Designing a minibinder for a K Homology domain-containing protein from the TACK group

Target sequence: MSEKNVSGRLPVPFDQSKIGLLIGKDGTNKARLEEAFNVKIEVKPEEGIVYVEPREGATLYNVYVAEKALKALSIGFSIDDVLLLKDDVYDLEIIDLGEVAKNREDLLRIKARVIGTGGRFKKALEDMTGAKIAVGEKQIGIIGDFEQNKLIKDALTRLIAGQSHQAVMKFLERYSFELKRRRMELWERIQGM

Starting binder: MSEEELKEEIRRRIRPYERFLKRMAEKVVEEAAREKGKPPLSEEKRKDIQELALKVLSKVMESYLRNGEWNEEFVRELRKALEKVYRFLVKFL

A model of the two together, with the target as the first chain:
């Protein structure tokens, strides 16, 4: 008789199409994740589940953050972007398109607007804010610090509500300009010493 | 605000939630015992659960205190963070 779940071990449903990315060449990506988050990761590809448990000396918080990292990977972030989450300054925000889209057609329309022609709008959002964005099947993921994530969530909310790309870019440019002004003012004060 | 002053302010603002966090830990323990037929959790594991919840709450509070926002959005984000911790703990245990 086998246990379905061993105590102290977190089951994480995982996109089977992304298992190769999780493991990486010669297991290197899995090893990087385990080291970064101080966890042990066991992949059960036939079950579509990944198990996470703490390494010696790790806490529940390590497993909690590791689950977040696995969710990010499953959405479509690169391994390098996912590894940002080892630093508590960065966090993953998820927009569930199933909760905001009216139907399948609307979901596809929202995804297309976020990506933009040739991926240009998504890249513009990333360049303007510094955040990382991934567009998954039914989710949009955002990895950034507190301000970056809030700004992207606000921008995407406007876009989903029907504002034009131009209006959203104007919103982002206004915030970007204000941040640059504050940095320039601080720099001028230092230089005047 | 210095880092030490920020940590002290976070401790002060978390204190009202301590009773709620203890009740959440008890509810998680009860659910695990009923749903999975496992023995009651040790006092050490219950403490670990409370520490996780406190750490997650402190992170949210720090973010909002550093940015000078203490509003209705902050309260909603605290509630979301607690629900995420609760769902994590139910799966983990």
């Amino acid at each position: 008789m086998s246990e379905k779940n061993v105590s102290g071990r977190l089951p994480v449903p995982f996109d089977q199409s992304k298992i190769g990315l999780l493991i990486g060449k010669d297991g290197t990506n899995k090893a990087r994740l385990e080291e970064a988050f101080n966890v042990k990761i066991e992949v059960k590809p036939e079950e579509g589940i990944v198990y996470v448990e703490p390494r010696e000396g790790a806490t529940l918080y390590n497993v909690y953050v590791a689950e977040k990292a696995l969710k990010a990977l499953s959405i479509g972030f690169s391994i390098d972007d996912v590894l940002l989450l080892k630093d508590d300054v960065y966090d993953l925000e998820i927009i569930d398109l199933g909760e905001v889209a009216k139907n399948r057609e609307d979901l596809l329309r929202i995804k297309a607007r976020v990506i933009g022609t040739g991926g240009r709008f998504k890249k513009a959002l990333e360049d303007m804010t510094g955040a990382k964005i991934a567009v998954g099947e039914k989710q949009i993921g955002i990895i950034g610090d507190f301000e970056q994530n809030k700004l992207i969530k606000d921008a995407l909310t406007r876009l989903i509500a029907g504002q034009s790309h131009q209006a959203v870019m104007k919103f982002l440019e206004r915030y970007s300009f204000e941040l640059k002004r504050r940095r320039m003012e601080l720099w001028e004060r230092i230089q005047g010493m | 605000m210095s880092e030490e002053e920020l940590k002290e302010e976070i401790r002060r603002r978390i204190r009202p939630y301590e009773r709620f966090l203890k009740r959440m830990a008890e509810k998680v323990v009860e659910e695990a015992a009923r749903e999975k037929g496992k023995p009651p959790l040790s006092e050490e594991k219950r403490k670990d659960i409370q520490e996780l919840a406190l750490k997650v709450l402190s992170k949210v509070m720090e973010s909002y205190l550093r940015n000078g926002e203490w509003n209705e959005e902050f309260v909603r984000e605290l509630r979301k963070a607690l629900e995420k911790v609760y769902r994590f703990l139910v799966k983990f245990l």

No experiment stands behind the structures or binding outcomes here; all are computed predictions.

1. Problem: If K to R at position 38, K to R at 80 and F to W at 92 were the only differences from the starting binder, would predicted binding stay the same? Solution: No, it increases, and this variant becomes the incumbent, the design to beat. Binder W92 keeps the phenylalanine's contacts with target G8, R9, L10, L60 and V63, and its larger ring also reaches V6, S7 and P54. That is the likeliest source of the gain, though it is not tested alone: R38 has no lasting contact, and R80 still sits near the target's positive K153.

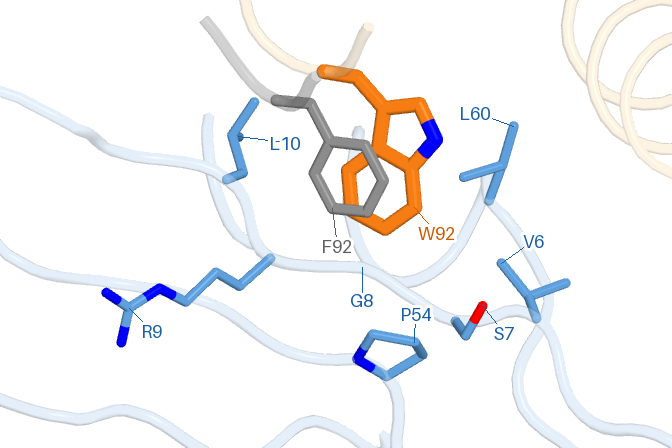
F to W at position 92 beside target V6 to L10, P54 and L60, with the old side chain gray, the new one orange and target residues blue. Here and below, any dashes link polar atoms that lie close in one sampled model; the text follows the consensus of the predictions, so the two can differ.

2. Problem: Y to F at position 64 and E to Q at 69 would impair predicted recognition of the target. True? Solution: Not true; it stays about steady, and the incumbent remains. Either ring at binder position 64 rests against target F146, suggesting the hydroxyl is dispensable. Q69 only brushes the target, much as the glutamate did.

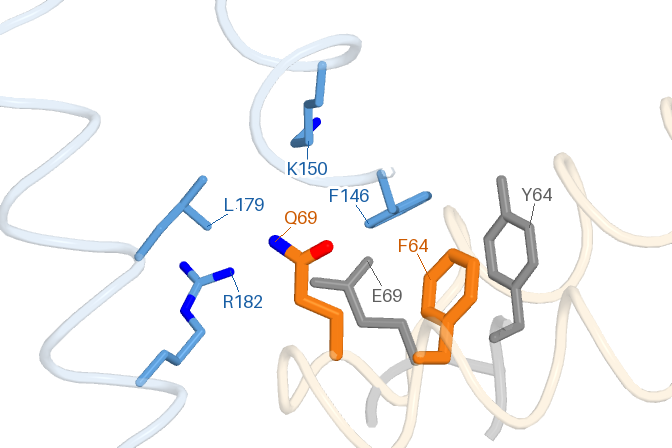
Y to F at position 64 and E to Q at 69, with target F146, K150, L179 and R182.

3. Problem: Is a variant with L to F at position 52 and E to M at 69 worth synthesizing for tighter binding? Solution: Likely yes; predicted binding improves, and both substitutions join the incumbent. Binder F52 meets the same target L60, Y61 and Y64 as the leucine, but offers those tyrosines an aromatic partner. M69 settles against target F146 and K150, where glutamate only grazed K150. Either added nonpolar surface could be responsible.

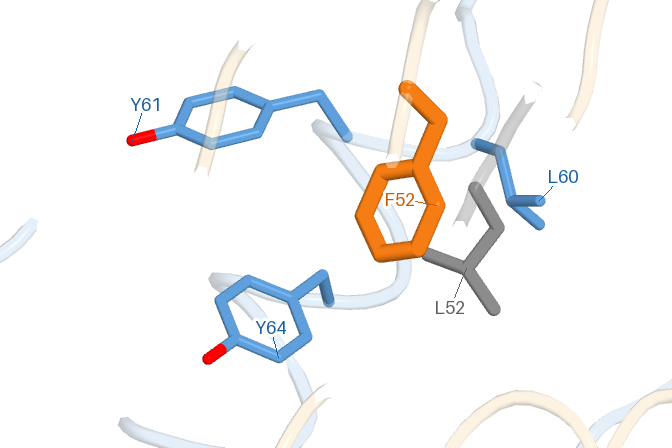
L to F at position 52, with target L60, Y61 and Y64.

4. Problem: Assume K to I at position 55 and K to M at 91 are introduced. Is binding predicted to drop? Solution: No, it stays roughly level, so neither is kept. Binder I55 leans on target Y61 as the lysine did. M91 gives up target L10 and a salt bridge to E67, but gains P11 and removes a positive charge near K71. These effects may cancel.

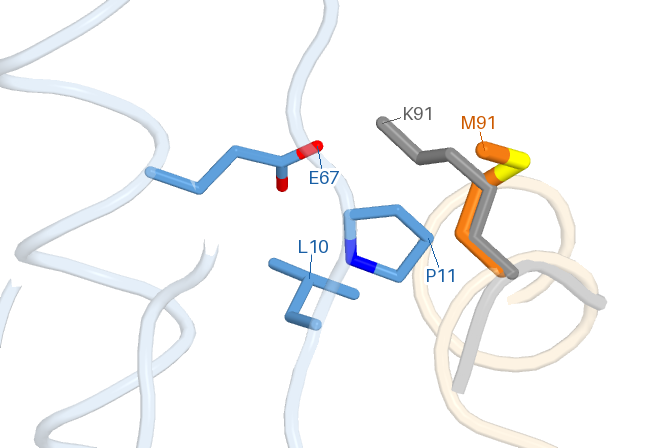
K to M at position 91, with target L10, P11 and E67.

5. Problem: Is the interaction likely to be reinforced by L to Y at position 65 and N to F at 67? Solution: Yes, the model favors this pair, and it carries forward. Binder Y65 lies against target L186, which leucine hardly reached. F67 trades a hydrogen bond to target R183 for a seat among F146, L179, R182 and R183, and its backbone hydrogen-bonds to R182. Arginine's long carbon chain can shelter a ring, which may explain the fit. The binder's first helix also engages: E3 pairs with target R183, I10 meets L186 and R13 meets I190.

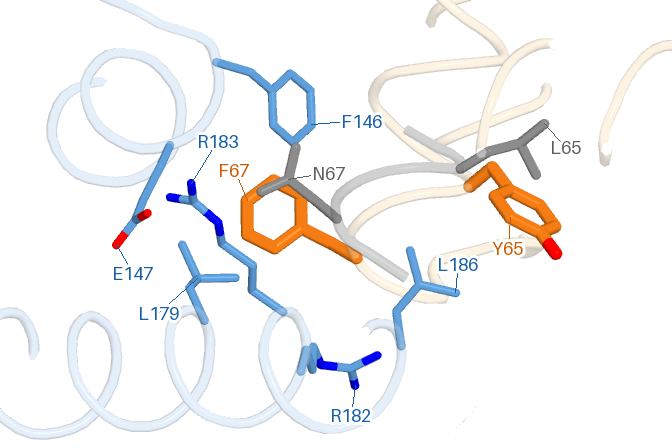
L to Y at position 65 and N to F at 67, with target F146, L179, R182, R183 and L186.

6. Problem: If V to L at position 56 and E to K at 62 were the only changes to the incumbent, would predicted binding hold? Solution: No, it falls sharply, and both are discarded. Binder L56 still touches target Y61 and Y64, and position 62 has no stable contact either way, so local contacts do not explain the fall. Farther off, binder E3 loses target R183 and R13 loses I190.

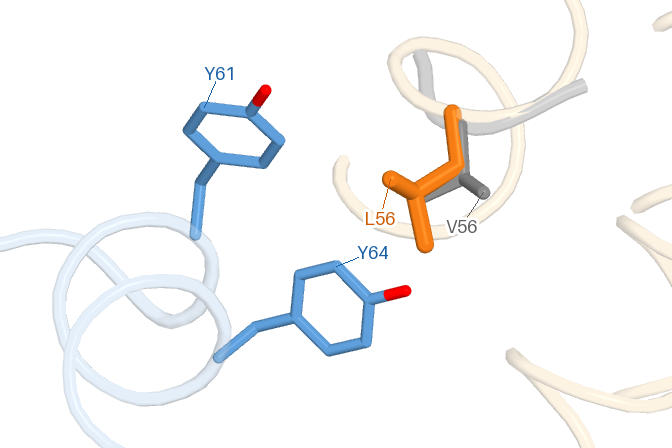
V to L at position 56, with target Y61 and Y64.

7. Problem: Y to N at position 64 and F to H at 88 would impair predicted recognition. True? Solution: True, severely, and the incumbent stands. The model can no longer place the binder reliably. Binder Y64 had covered target F146, while F88 sat among target L10, L60, V63 and Y64. Polar replacements probably suit these greasy surfaces poorly, though the blame cannot be divided.

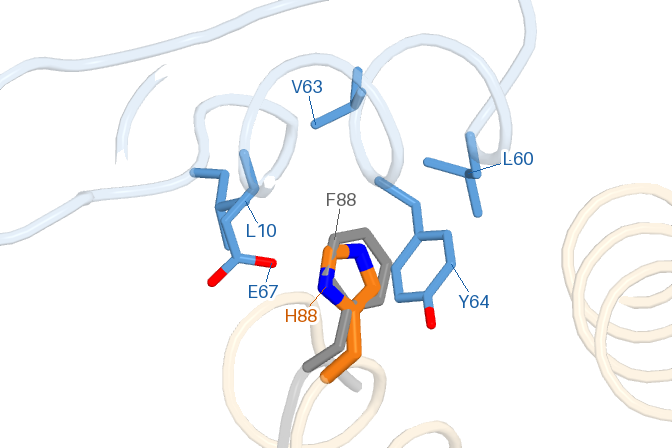
F to H at position 88, with target L10, L60, V63, Y64 and E67.

8. Problem: For tighter binding, is M to Y at position 1 with K to R at 84 worth making? Solution: Probably not; predicted binding looks about unchanged, and neither is adopted. Binder Y1 keeps the methionine's contact with target W187 but lets go of I190. R84 gains a hydrogen bond to target Y64, while binder K91 slips off L10. It looks like an even trade.

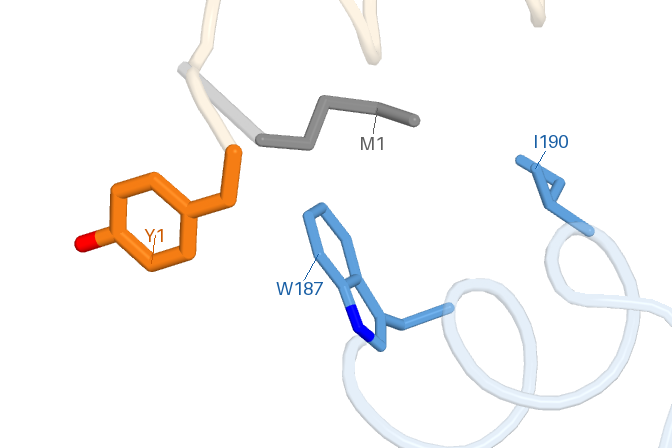
M to Y at position 1, with target W187 and I190.

9. Problem: Suppose we introduce K to I at position 55 and E to V at 77. Is binding predicted to drop? Solution: Yes, steeply, so the incumbent stays. Binder I55 still touches target Y61, but V77 cannot form the glutamate's salt bridge to target K153. The binder repositions, and its first helix loses contacts with target R183, L186 and I190. Since I55 was tolerated in round 4, V77 is the stronger suspect.

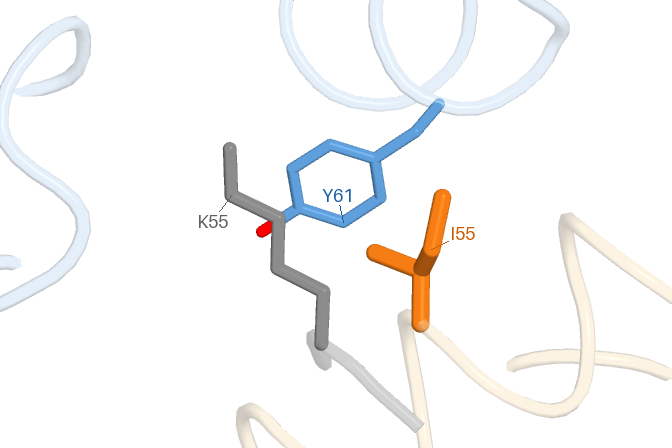
K to I at position 55, with target Y61.

10. Problem: Are E to R at position 77 and L to M at 93 likely to reinforce the interaction? Solution: No, they are predicted to undermine it badly and are dropped. Binder R77 swaps the bridge to target K153 for one to E93 and touches F146, while M93 loses the leucine's faint contact with target S7. Again the binder moves and its first helix loses contacts. Rounds 9 and 10 together suggest that pairing with K153 helps hold the binder in register.

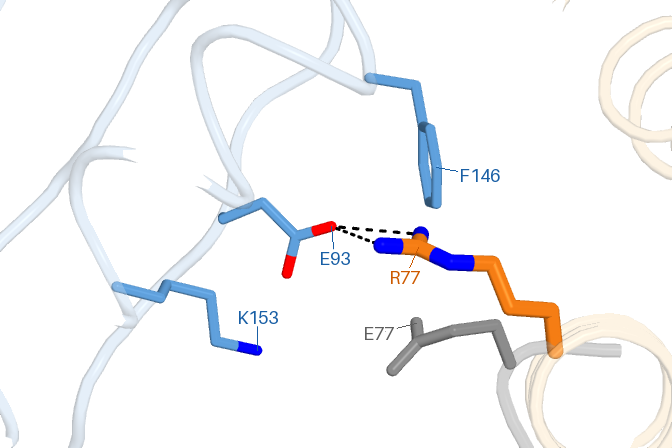
E to R at position 77, with target E93, F146 and K153.

11. Problem: With E to K at position 3 and Y to R at 65 as the only differences, would predicted binding remain the same? Solution: No, it decreases greatly, and the incumbent holds. Binder K3 forfeits the salt bridge to target R183 and merely skims M193, and R65 leaves target L186. Both add positive charge toward an arginine-rich target helix, so repulsion may compound the lost contacts.

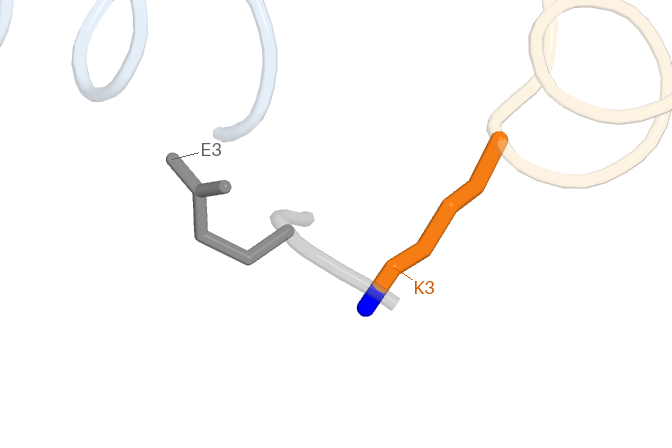
E to K at position 3, with the old binder overlaid on the new pose and no target residue near enough to draw.

12. Problem: F to L at positions 52 and 88 would impair predicted recognition. True? Solution: True, and heavily; both are rejected. No dependable binding arrangement emerges. Both binder rings had contacted target L60 and Y64. Earlier designs docked with leucine at 52, so suspicion falls mainly on 88, where being hydrophobic may not suffice without phenylalanine's size and shape.

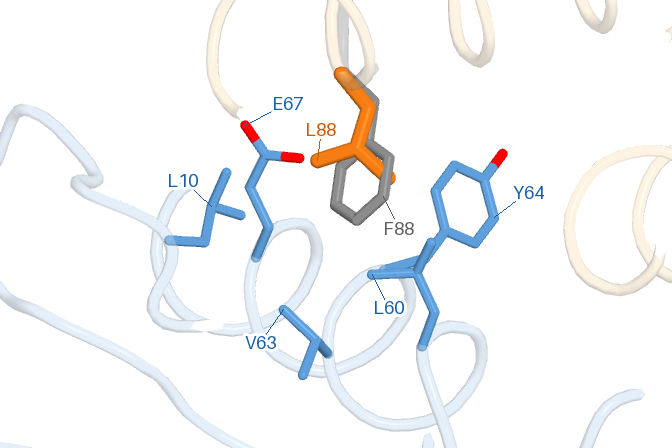
F to L at position 88, with target L10, L60, V63, Y64 and E67.

13. Problem: Would L to F at position 6 with V to W at 56 be worth synthesizing for a tighter binder? Solution: No, it is predicted to bind far worse and is set aside. Binder F6 loses the leucine's light contacts with target R183, W187 and I190. W56 keeps target Y64 but loses Y61, and first-helix contacts fall away. With round 6, this hints that position 56 has little spare room, though neither round isolates it.

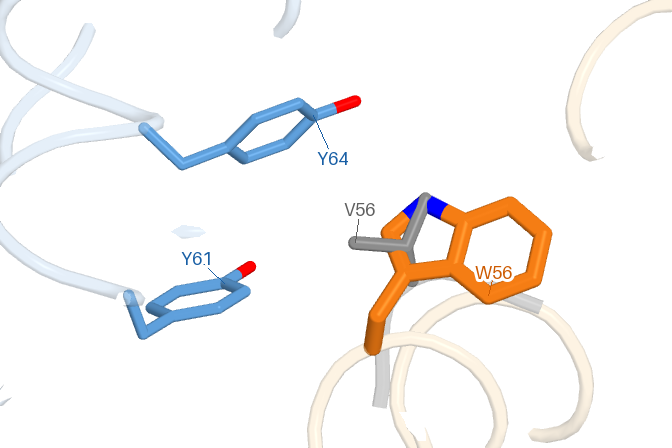
V to W at position 56, with target Y61 and Y64.

14. Problem: Assume K to Q at position 45 and M to A at 69. Is binding predicted to drop? Solution: Yes, it drops, and the incumbent is retained. Binder Q45 loses only glancing contacts with target M1, N5 and S7. A69 is too short to reach target K150 and R182 as methionine does, and nearby F67 loses its hydrogen bond to R182, making position 69 the more plausible cause.

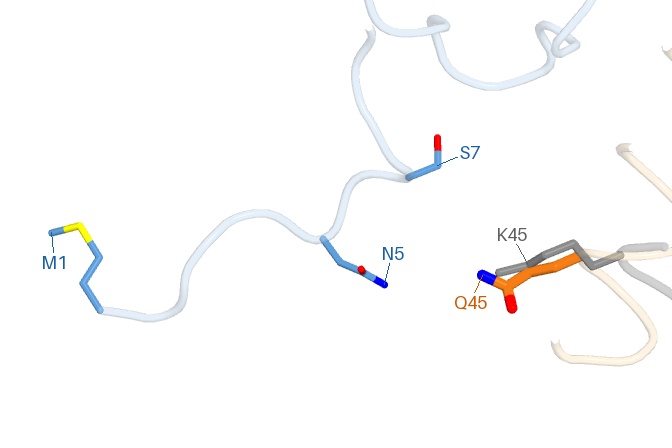
K to Q at position 45, with target M1, N5 and S7.

15. Problem: Is the interaction likely to be reinforced by F to P at position 52 and S to P at 63? Solution: No, it is predicted to weaken greatly, and neither is kept. Binder P52 retains target L60 and Y61 but loses Y64, while P63 still touches F146 as serine did. Both sit in the binder's second helix, which proline, lacking a backbone NH, probably distorts. First-helix contacts also disappear.

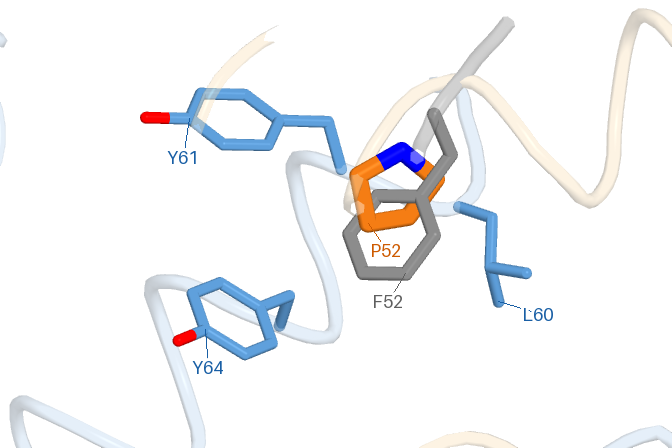
F to P at position 52, with target L60, Y61 and Y64.

The best design is the one from round 5, which combines the substitutions of rounds 1, 3 and 5 and is predicted to bind far better than the starting binder.

Final binder: MSEEELKEEIRRRIRPYERFLKRMAEKVVEEAAREKGRPPLSEEKRKDIQEFALKVLSKVMESYYRFGMWNEEFVRELRRALEKVYRFLVKWL

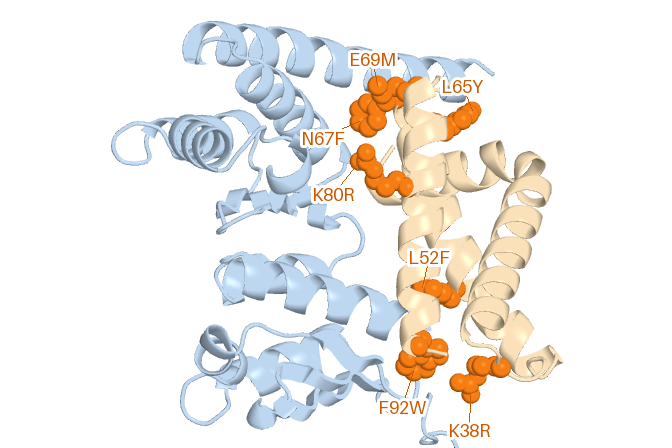
The final complex, with the target pale blue, the binder pale orange and side chains that differ from the start as orange spheres.

What does this target want? The predictions favor aromatic cover on two patches. Binder F52, F88 and W92, alongside a compact V56, serve the patch formed by target L10, L60, Y61, V63 and Y64. On the other, they favor a ring at binder position 64 against target F146, F67 among F146, L179, R182 and R183, Y65 against L186, and a long nonpolar M69 beside K150 and R182. Acidic side chains at binder positions 3 and 77 pair with target R183 and K153.

The predictions argue against removing or reversing those charges, putting polar residues in place of the rings, shrinking positions 69 or 88, enlarging 56, and placing proline in the second helix. Because substitutions were always tested together, these preferences for individual positions remain inferences.